A minibinder against a bacterial CENP-V/GFA domain-containing protein

Target sequence, possibly a single domain of the protein: MSVHKGRCLCGSATFTIEGDFEAFFLCHCGYCRKDTGSAHAANLFSSTASLAWTSGEDKVRSFTLAGTRHAKAFCTECGSALPNLQMDGKLLVVPAGCLDTPVSLKPAGHIFTASRADWDDSLETVPEFEALPS

Starting binder, 75 residues: GSEEEAEEFAEEAEELADEILEEFLEKNPKKANKKNKKKFRKLLIQAIIGIAYMHDVSREEKRKMALKFLEKAVQ

The predicted pose of the binder on its target:
């Protein structure tokens, strides 16, 4: 049984997750790109882990896009993505970037790549720098 | 409550994964070793959860999609 910890960008909302993650997907659909402002969302999933807010729960807000199943939680102070329960509490969804503790589970795949951004193609070919270029 | 529903969801996902795994290994006996069984079962559970998250589809549709995911993942 694992314990995971995380926070929003500003630190106002902090949490623990007790249990194991069961799935990890990189989703390139249009909703996920709009939601994150990025090439894809990186979400972890668990039907067995439990979420507890350790501070700042009153700074956490949920949003569901009307007419869709797309939902998110975020910090009202800084906007950064936070864990949320979906499917009527059946599934915990965790943005991987909000975790401070290591994640051993690797992404199982990229999904919805047919709606991938035009700049997302062949990212592995762009130059890499360990820090700012010098 | 919601805890009971989450437990049922998890159990159903594991049962479906085991069914698909058995079918896949019957068709691919050379891959039926302990290491592969563990790896493939994890892949199937991930697929089933992802499909359930994205689609409200029947158990049979989830089975077909999850099997396709496994087949592609192990090519």
């Amino acid at each position: 049984m694992s314990v995971h910890k995380g926070r929003c960008l500003c630190g106002s909302a902090t949490f623990t997750i007790e249990g194991d993650f069961e799935a990890f997907f990189l989703c390139h659909c249009g909703y996920c790109r709009k939601d994150t402002g990025s090439a894809h969302a990186a979400n972890l999933f668990s039907s067995t882990a439990s979420l507890a807010w350790t501070s700042g729960e009153d700074k956490v807000r949920s949003f569901t896009l009307a007419g869709t199943r797309h939902a998110k939680a975020f910090c009202t102070e800084c906007g950064s993505a936070l864990p949320n329960l979906q499917m009527d509490g059946k599934l915990l969804v965790v943005p991987a970037g909000c975790l401070d503790t290591p994640v051993s589970l690797k992404p199982a795949g990229h999904i919805f790549t047919a709606s991938r951004a035009d700049w997302d193609d062949s990212l592995e070919t762009v130059p890499e720098f360990e820090a700012l270029p010098s | 409550g919601s805890e009971e529903e989450a437990e049922e969801f998890a159990e159903e996902a594991e049962e479906l994964a085991d069914e698909i795994l058995e079918e896949f290994l019957e068709k691919n006996p050379k891959k039926a070793n302990k290491k592969n069984k563990k790896k493939f079962r994890k892949l199937l559970i991930q697929a089933i959860i992802g499909i359930a998250y994205m689609h409200d589809v029947s158990r049979e549709e989830k089975r077909k999609m999850a099997l396709k995911f496994l087949e592609k993942a192990v090519q």

The site on this CENP-V/GFA protein was built around strands bearing the nonpolar residues A23, F25, F45, L91 and V93, along with the polar E22 and Q86. Target loops supplied S47, T48, R69, the stretch from M87 to K90, and the hydrophobic A108, I111 and F112. All structures and outcomes described here reflect a model's predictions, and none was measured in a laboratory.

The starting binder engaged this surface with three helices. On the first, E5 and A6 lay against target K90, and F9 against target S47 and M87. The second presented Q46, I49, A52, Y53 and M54 to the strands and neighbouring loops, while the third contributed F69. Each variant was made from, and compared with, the best design at that point, called the incumbent. Substitutions always refer to the binder.

Variant 1. With Q46→R and A52→L, both in the second helix, predicted affinity fell sharply. Binder Q46 had rested against target A23 and A108 and hydrogen-bonded to the backbone of target F24, while the backbone of binder A52 had bonded to target R69. The variant could not be placed reliably on the target. Arginine may have been too long to reproduce the glutamine's bond, or leucine too bulky for position 52, but their effects could not be separated.

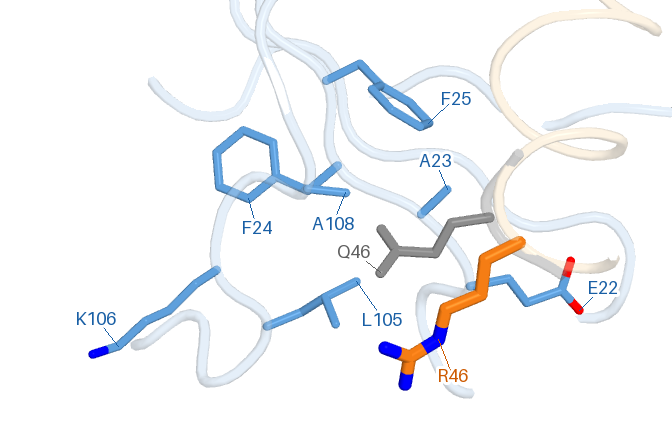
Q46→R, with the old side chain in gray, the new one in orange, and target residues including A23, F24 and A108 in blue. Only one of the repeated predictions is pictured each time, with dashes for its possible hydrogen bonds; the text counts only contacts that most of the models share.

Variant 2. Pairing Q46→L with the loop substitution D56→E also lowered predicted affinity greatly. Binder D56 had only grazed target R69, and no dependable binding arrangement emerged for the variant. A leucine side chain cannot make glutamine's hydrogen bond to target F24, which offered a plausible explanation, although a cost from lengthening the acid at position 56 could not be excluded.

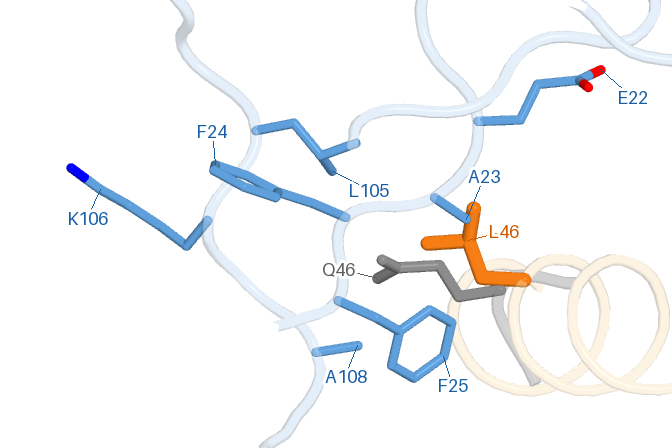
Q46→L near target A23, F24 and A108, with the variant superimposed on the earlier design's pose.

Variant 3. A10→R, in the first helix, raised predicted affinity. Alanine had scarcely reached target S47 and T48, whereas arginine lay against T48 and formed a salt bridge with target E22. Binder S2 also gained contact with target G89. The longer, polar side chain appeared to engage an edge of the site that a methyl group had left unused. This variant became the incumbent.

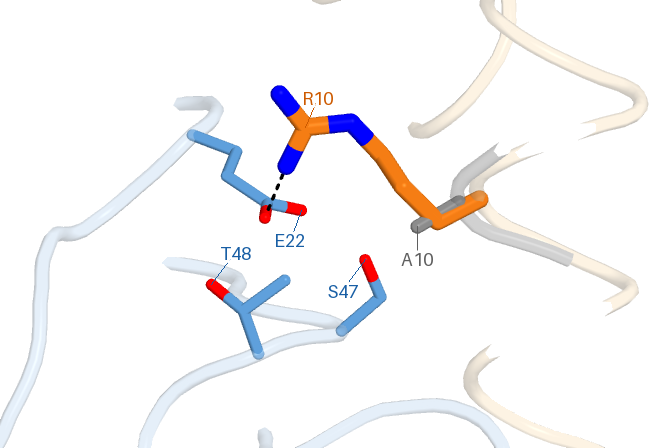
A10→R beside target E22, S47 and T48.

Variant 4. I49→S brought a steep fall in predicted affinity. From the second helix, isoleucine had fitted against target E22, A23, F45 and L91; with serine, the binder's position became uncertain. A small hydroxyl-bearing side chain covers little nonpolar surface, so the result suggested that burial of this patch anchored the interface.

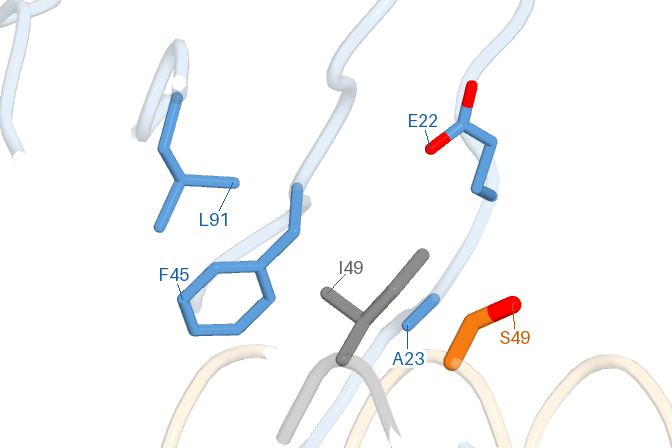
I49→S among target E22, A23, F45 and L91.

Variant 5. After Y53→Q, one turn further along that helix, predicted affinity fell. Tyrosine had contacted target F45, L91 and V93. Glutamine kept F45 and L91, preserved the backbone hydrogen bond to target R69 and added a bond to target Q86, but lost V93. Contacts of binder S2 with target G89 and binder F9 with target K90 also disappeared. The new hydrogen bond apparently did not repay the loss of the aromatic ring.

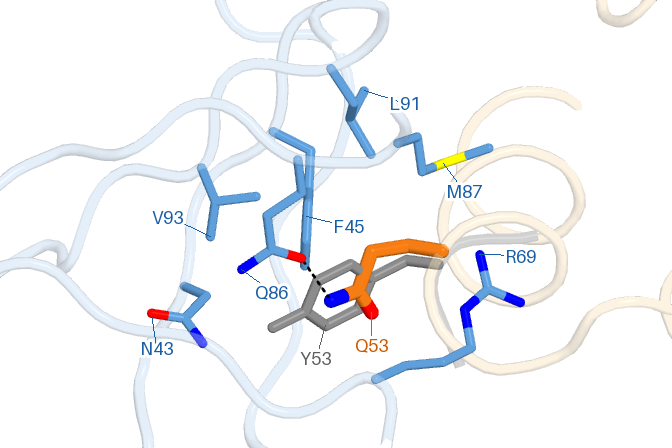
Y53→Q with target F45, R69, Q86, L91 and V93.

Variant 6. R10→H left predicted affinity about level. Histidine stayed against target T48 and replaced the salt bridge with hydrogen bonds to target E22 and S47, while binder S2 parted from target G89. One set of polar interactions seemed to serve as well as the other, and the incumbent retained R10.

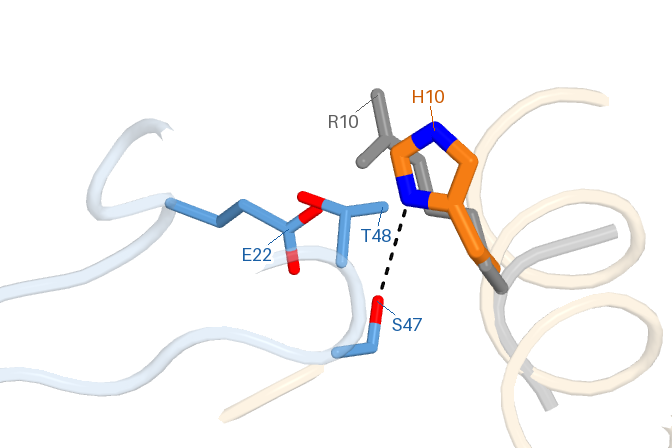
R10→H near target E22, S47 and T48.

Variant 7. With M54→K, at the end of the second helix, predicted affinity rose. Methionine had touched target I111 and F112; lysine kept F112 and met target C27 in place of I111. Binder E5 and F9 lost contact with target K90 and S47, respectively. Lysine can lay its methylene groups against a ring while leaving its charge in water, but the contacts did not clearly explain the gain. K54 joined R10 in the incumbent.

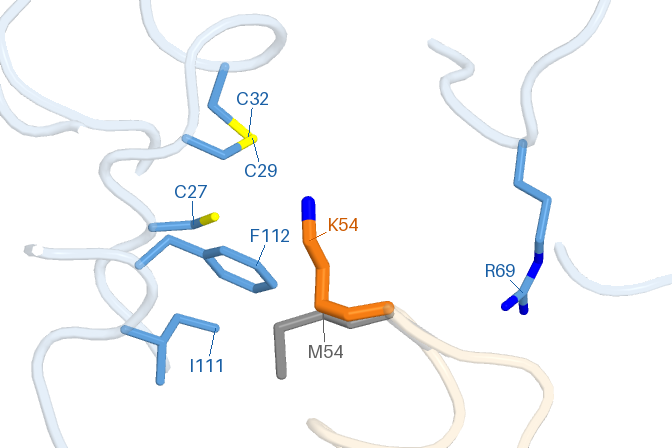
M54→K with target C27, C29, I111 and F112.

Variant 8. Y53→Q was repeated, now alongside K54, and predicted affinity dropped steeply. In this incumbent, tyrosine lay against target F45, M87 and V93. Glutamine again contacted target F45 and L91 and bonded to Q86, but the backbone hydrogen bonds from binder positions 53 and 55 to target R69 were lost. First-helix contacts also shifted, with some gains. The loosening around R69 may explain why removing the ring cost more this time.

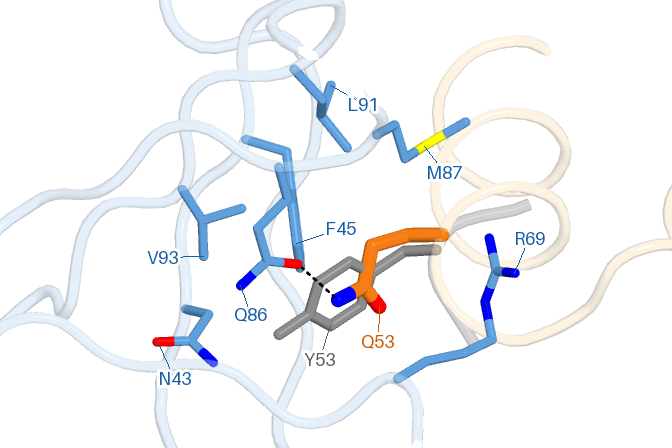
Y53→Q amid target F45, R69, Q86, M87 and V93.

Variant 9. The combination of E5→D and A52→Y produced a large fall in predicted affinity. On the first helix, aspartate settled against target K90, which glutamate had only brushed. Tyrosine at 52 found no stable partner, and that position's backbone bond to target R69 vanished. Binder A6, Q46 and I49 lost contact with target K90, A108 and A23, respectively, although binder D56 gained a salt bridge to R69. The bulky ring may have displaced the binder, but neither substitution was tested alone.

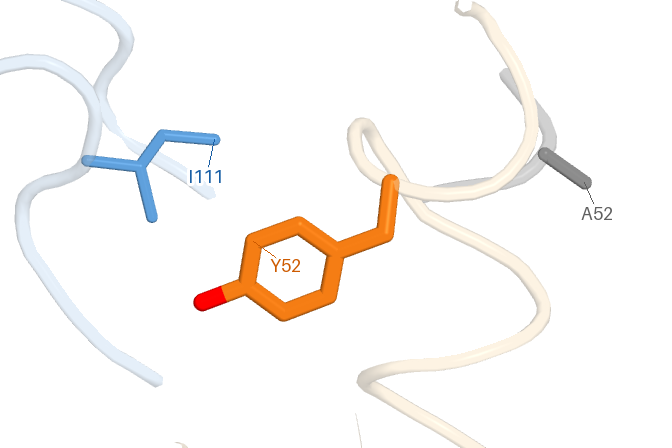
A52→Y near target I111, with the earlier binder superimposed on the new pose.

Variant 10. R10→N made no appreciable difference to predicted affinity. Asparagine gave up the salt bridge to target E22, instead hydrogen-bonding to target S47 and touching T48, and binder F9 regained contact with S47. Together with the histidine result, this suggested that position 10 needed a polar side chain able to reach the target, with positive charge optional. R10 was kept.

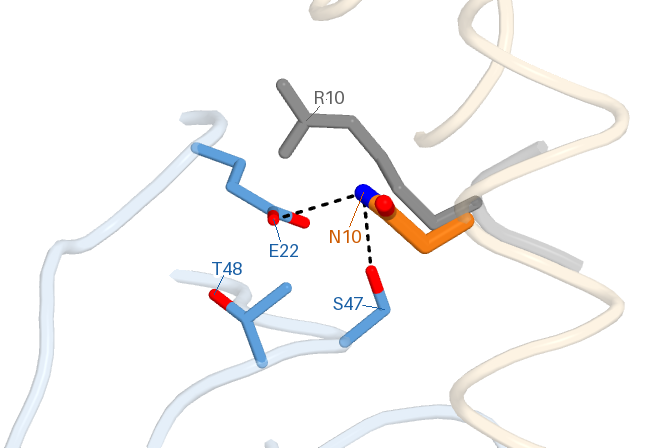
R10→N alongside target E22, S47 and T48.

Variant 11. When F69→N was made in the third helix, predicted affinity fell heavily. The binder's phenylalanine had rested on target F25 and A108, and the asparagine variant yielded no trustworthy placement. A short amide was probably a poor replacement for a broad hydrophobic ring against these nonpolar residues.

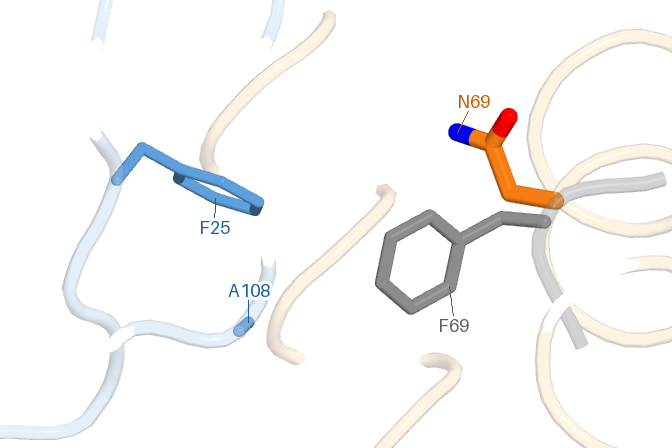
F69→N opposite target F25 and A108.

Variant 12. A52→D together with F69→V sent predicted affinity far below the incumbent's. The complex was again too uncertain for new contacts to be assigned. Aspartate might have seemed a natural partner for target R69, which bonded to the backbone of binder A52, but any such benefit went unseen. Valine may have been too short to cover target F25 and A108, though the pairing left the cause unresolved.

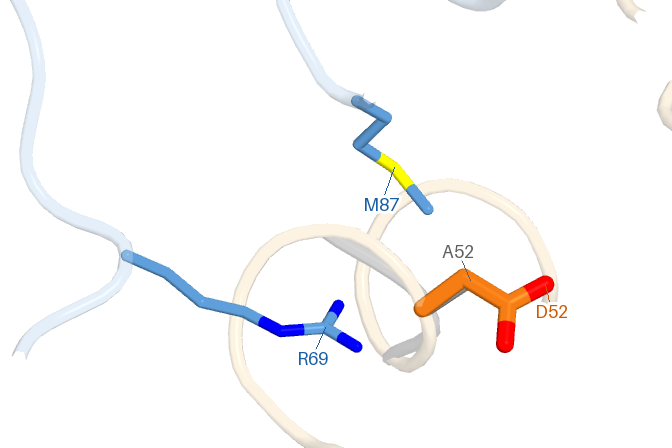
A52→D near target R69 and M87.

Variant 13. With G50→V and Y53→W, both in the second helix, predicted affinity rose. Glycine had hardly met target F25, whereas valine lay against both F25 and F45. Tryptophan retained target F45 and the backbone bond to R69, exchanged M87 and V93 for L91, and hydrogen-bonded to Q86. Binder E5, F9 and K54 gained contact with target K90, M87 and C29, respectively, while binder Q46 lost target A108. Valine plausibly filled a gap, and the indole combined an aromatic face with a hydrogen-bond donor, but neither could be credited separately. Both passed into the incumbent.

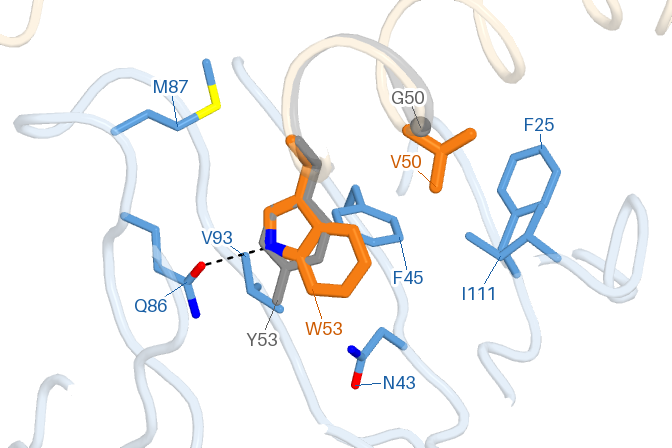
Y53→W and G50→V with target F25, F45, Q86, M87 and V93.

Variant 14. A6→Y, in the first helix, cut predicted affinity sharply. Alanine had touched target K90; tyrosine also reached target S47, T48 and G89 and hydrogen-bonded to the G89 backbone. Binder W53 gained target C27, while binder E5 lost K90. The richer contacts did not account for the fall, although accommodating a large ring between these loops may have introduced strain.

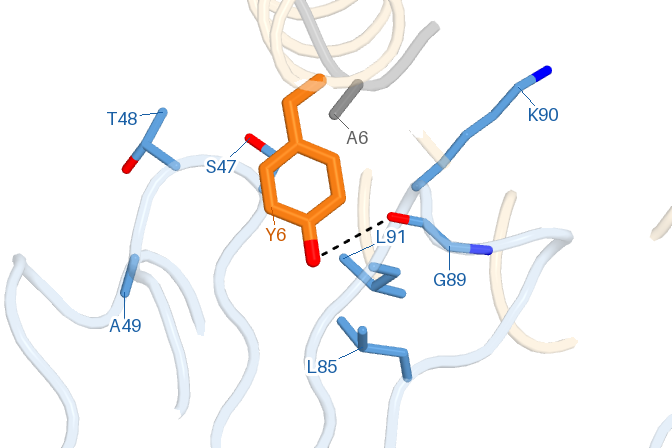
A6→Y among target S47, T48, G89 and K90.

Variant 15. Following S2→Y, near the start of the same helix, predicted affinity was essentially unchanged. Tyrosine lay against target D88 and G89, which serine had only skimmed. Extra contact at this peripheral position seemed to be worth little, and S2 remained.

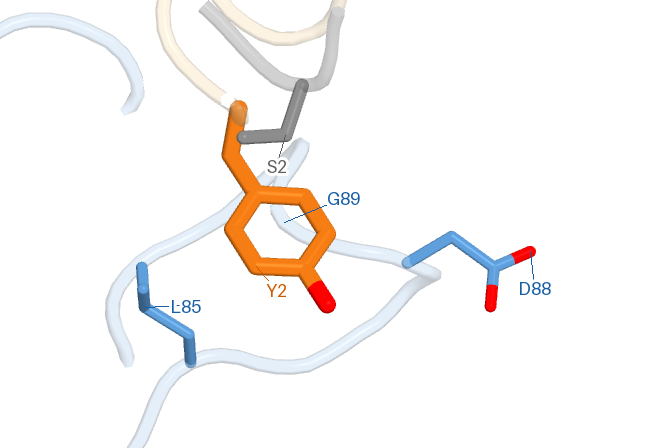
S2→Y beside target L85, D88 and G89.

Variant 16. F69→I led to a large drop in predicted affinity. Isoleucine made no persistent contact with the target, where phenylalanine had covered target F25 and A108. Read alongside the asparagine result, this implied that hydrophobicity alone was insufficient and that the ring's reach or flat shape mattered.

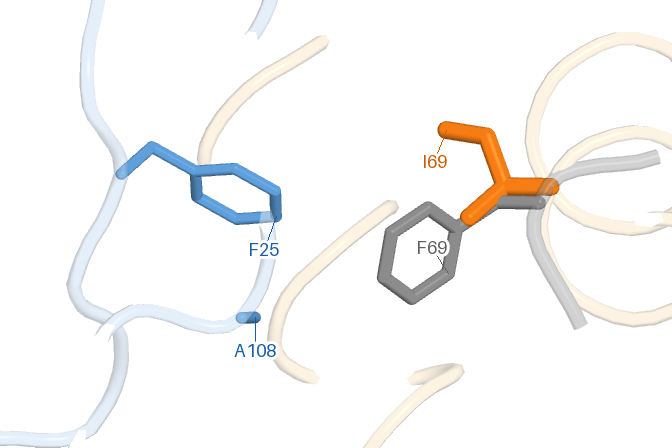
F69→I facing target F25 and A108.

Variant 17. On the charge reversal K54→E, predicted affinity fell steeply. The incumbent's lysine contacted target C29 and F112, while glutamate kept only F112. Its shorter nonpolar stem or its negative charge may have suited this spot poorly. A preference for positive charge would also fit lysine's advantage over methionine, although no salt bridge was seen to support that reading.

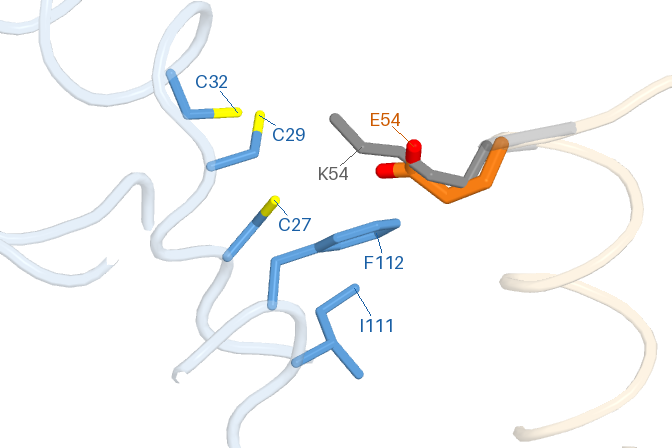
K54→E near target C27, C29, C32 and F112.

Variant 18. A47→W and A52→W, both in the second helix, lowered predicted affinity greatly. Binder W47 rested on target F25, which alanine had scarcely reached. Binder W52 kept the backbone bond to target R69 and added contacts with target M87 and K90. However, binder F9 lost those same two partners, and binder I49 lost target A23. The added bulk seemed to displace existing packing, though each tryptophan's share was unknown.

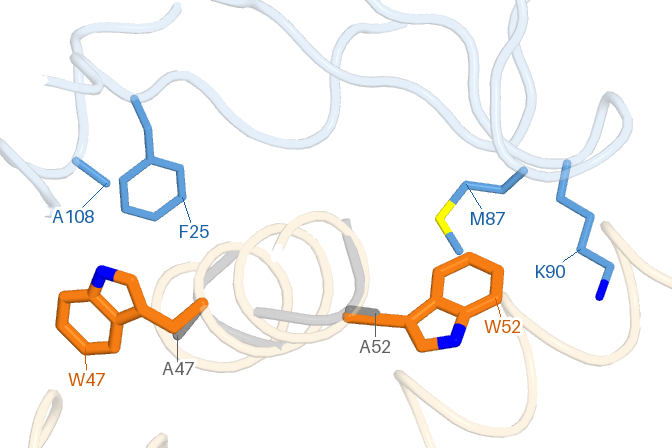
A52→W and A47→W with target F25, M87, K90 and A108.

The best design overall was variant 13, carrying A10→R, G50→V, Y53→W and M54→K. Its predicted affinity stood far above that of the starting binder, and its interface was modelled with confidence.

Final binder sequence: GSEEEAEEFREEAEELADEILEEFLEKNPKKANKKNKKKFRKLLIQAIIVIAWKHDVSREEKRKMALKFLEKAVQ

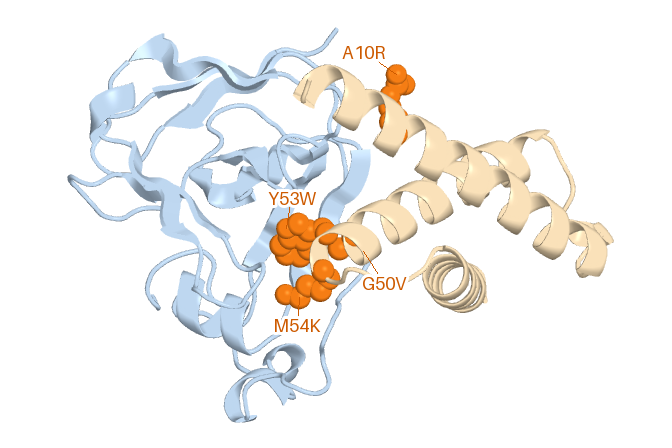
The whole final complex, with the target in pale blue, the binder in pale orange, and side chains that differ from the start as orange spheres.

For this target, the predictions favored a hydrophobic centre: binder I49 against target A23, F45 and L91, binder F69 against target F25 and A108, and an aromatic residue at binder position 53 against target F45. V50 and W53 were favored as a pair, extending the nonpolar cover and adding a hydrogen bond to target Q86. Around this centre, they favored lysine at binder position 54, beside target C29 and F112, and a polar residue at position 10, where arginine, histidine and asparagine served about equally near target E22, S47 and T48.

Binder Q46, bonded to the backbone of target F24, and the small A52, whose backbone bonded to target R69, appeared safest left alone, although both were changed only in paired substitutions. The predictions disfavored serine at binder position 49, glutamine at 53, glutamate at 54, tyrosine in place of the small A6, and loss of the ring at 69, even to another hydrophobic side chain.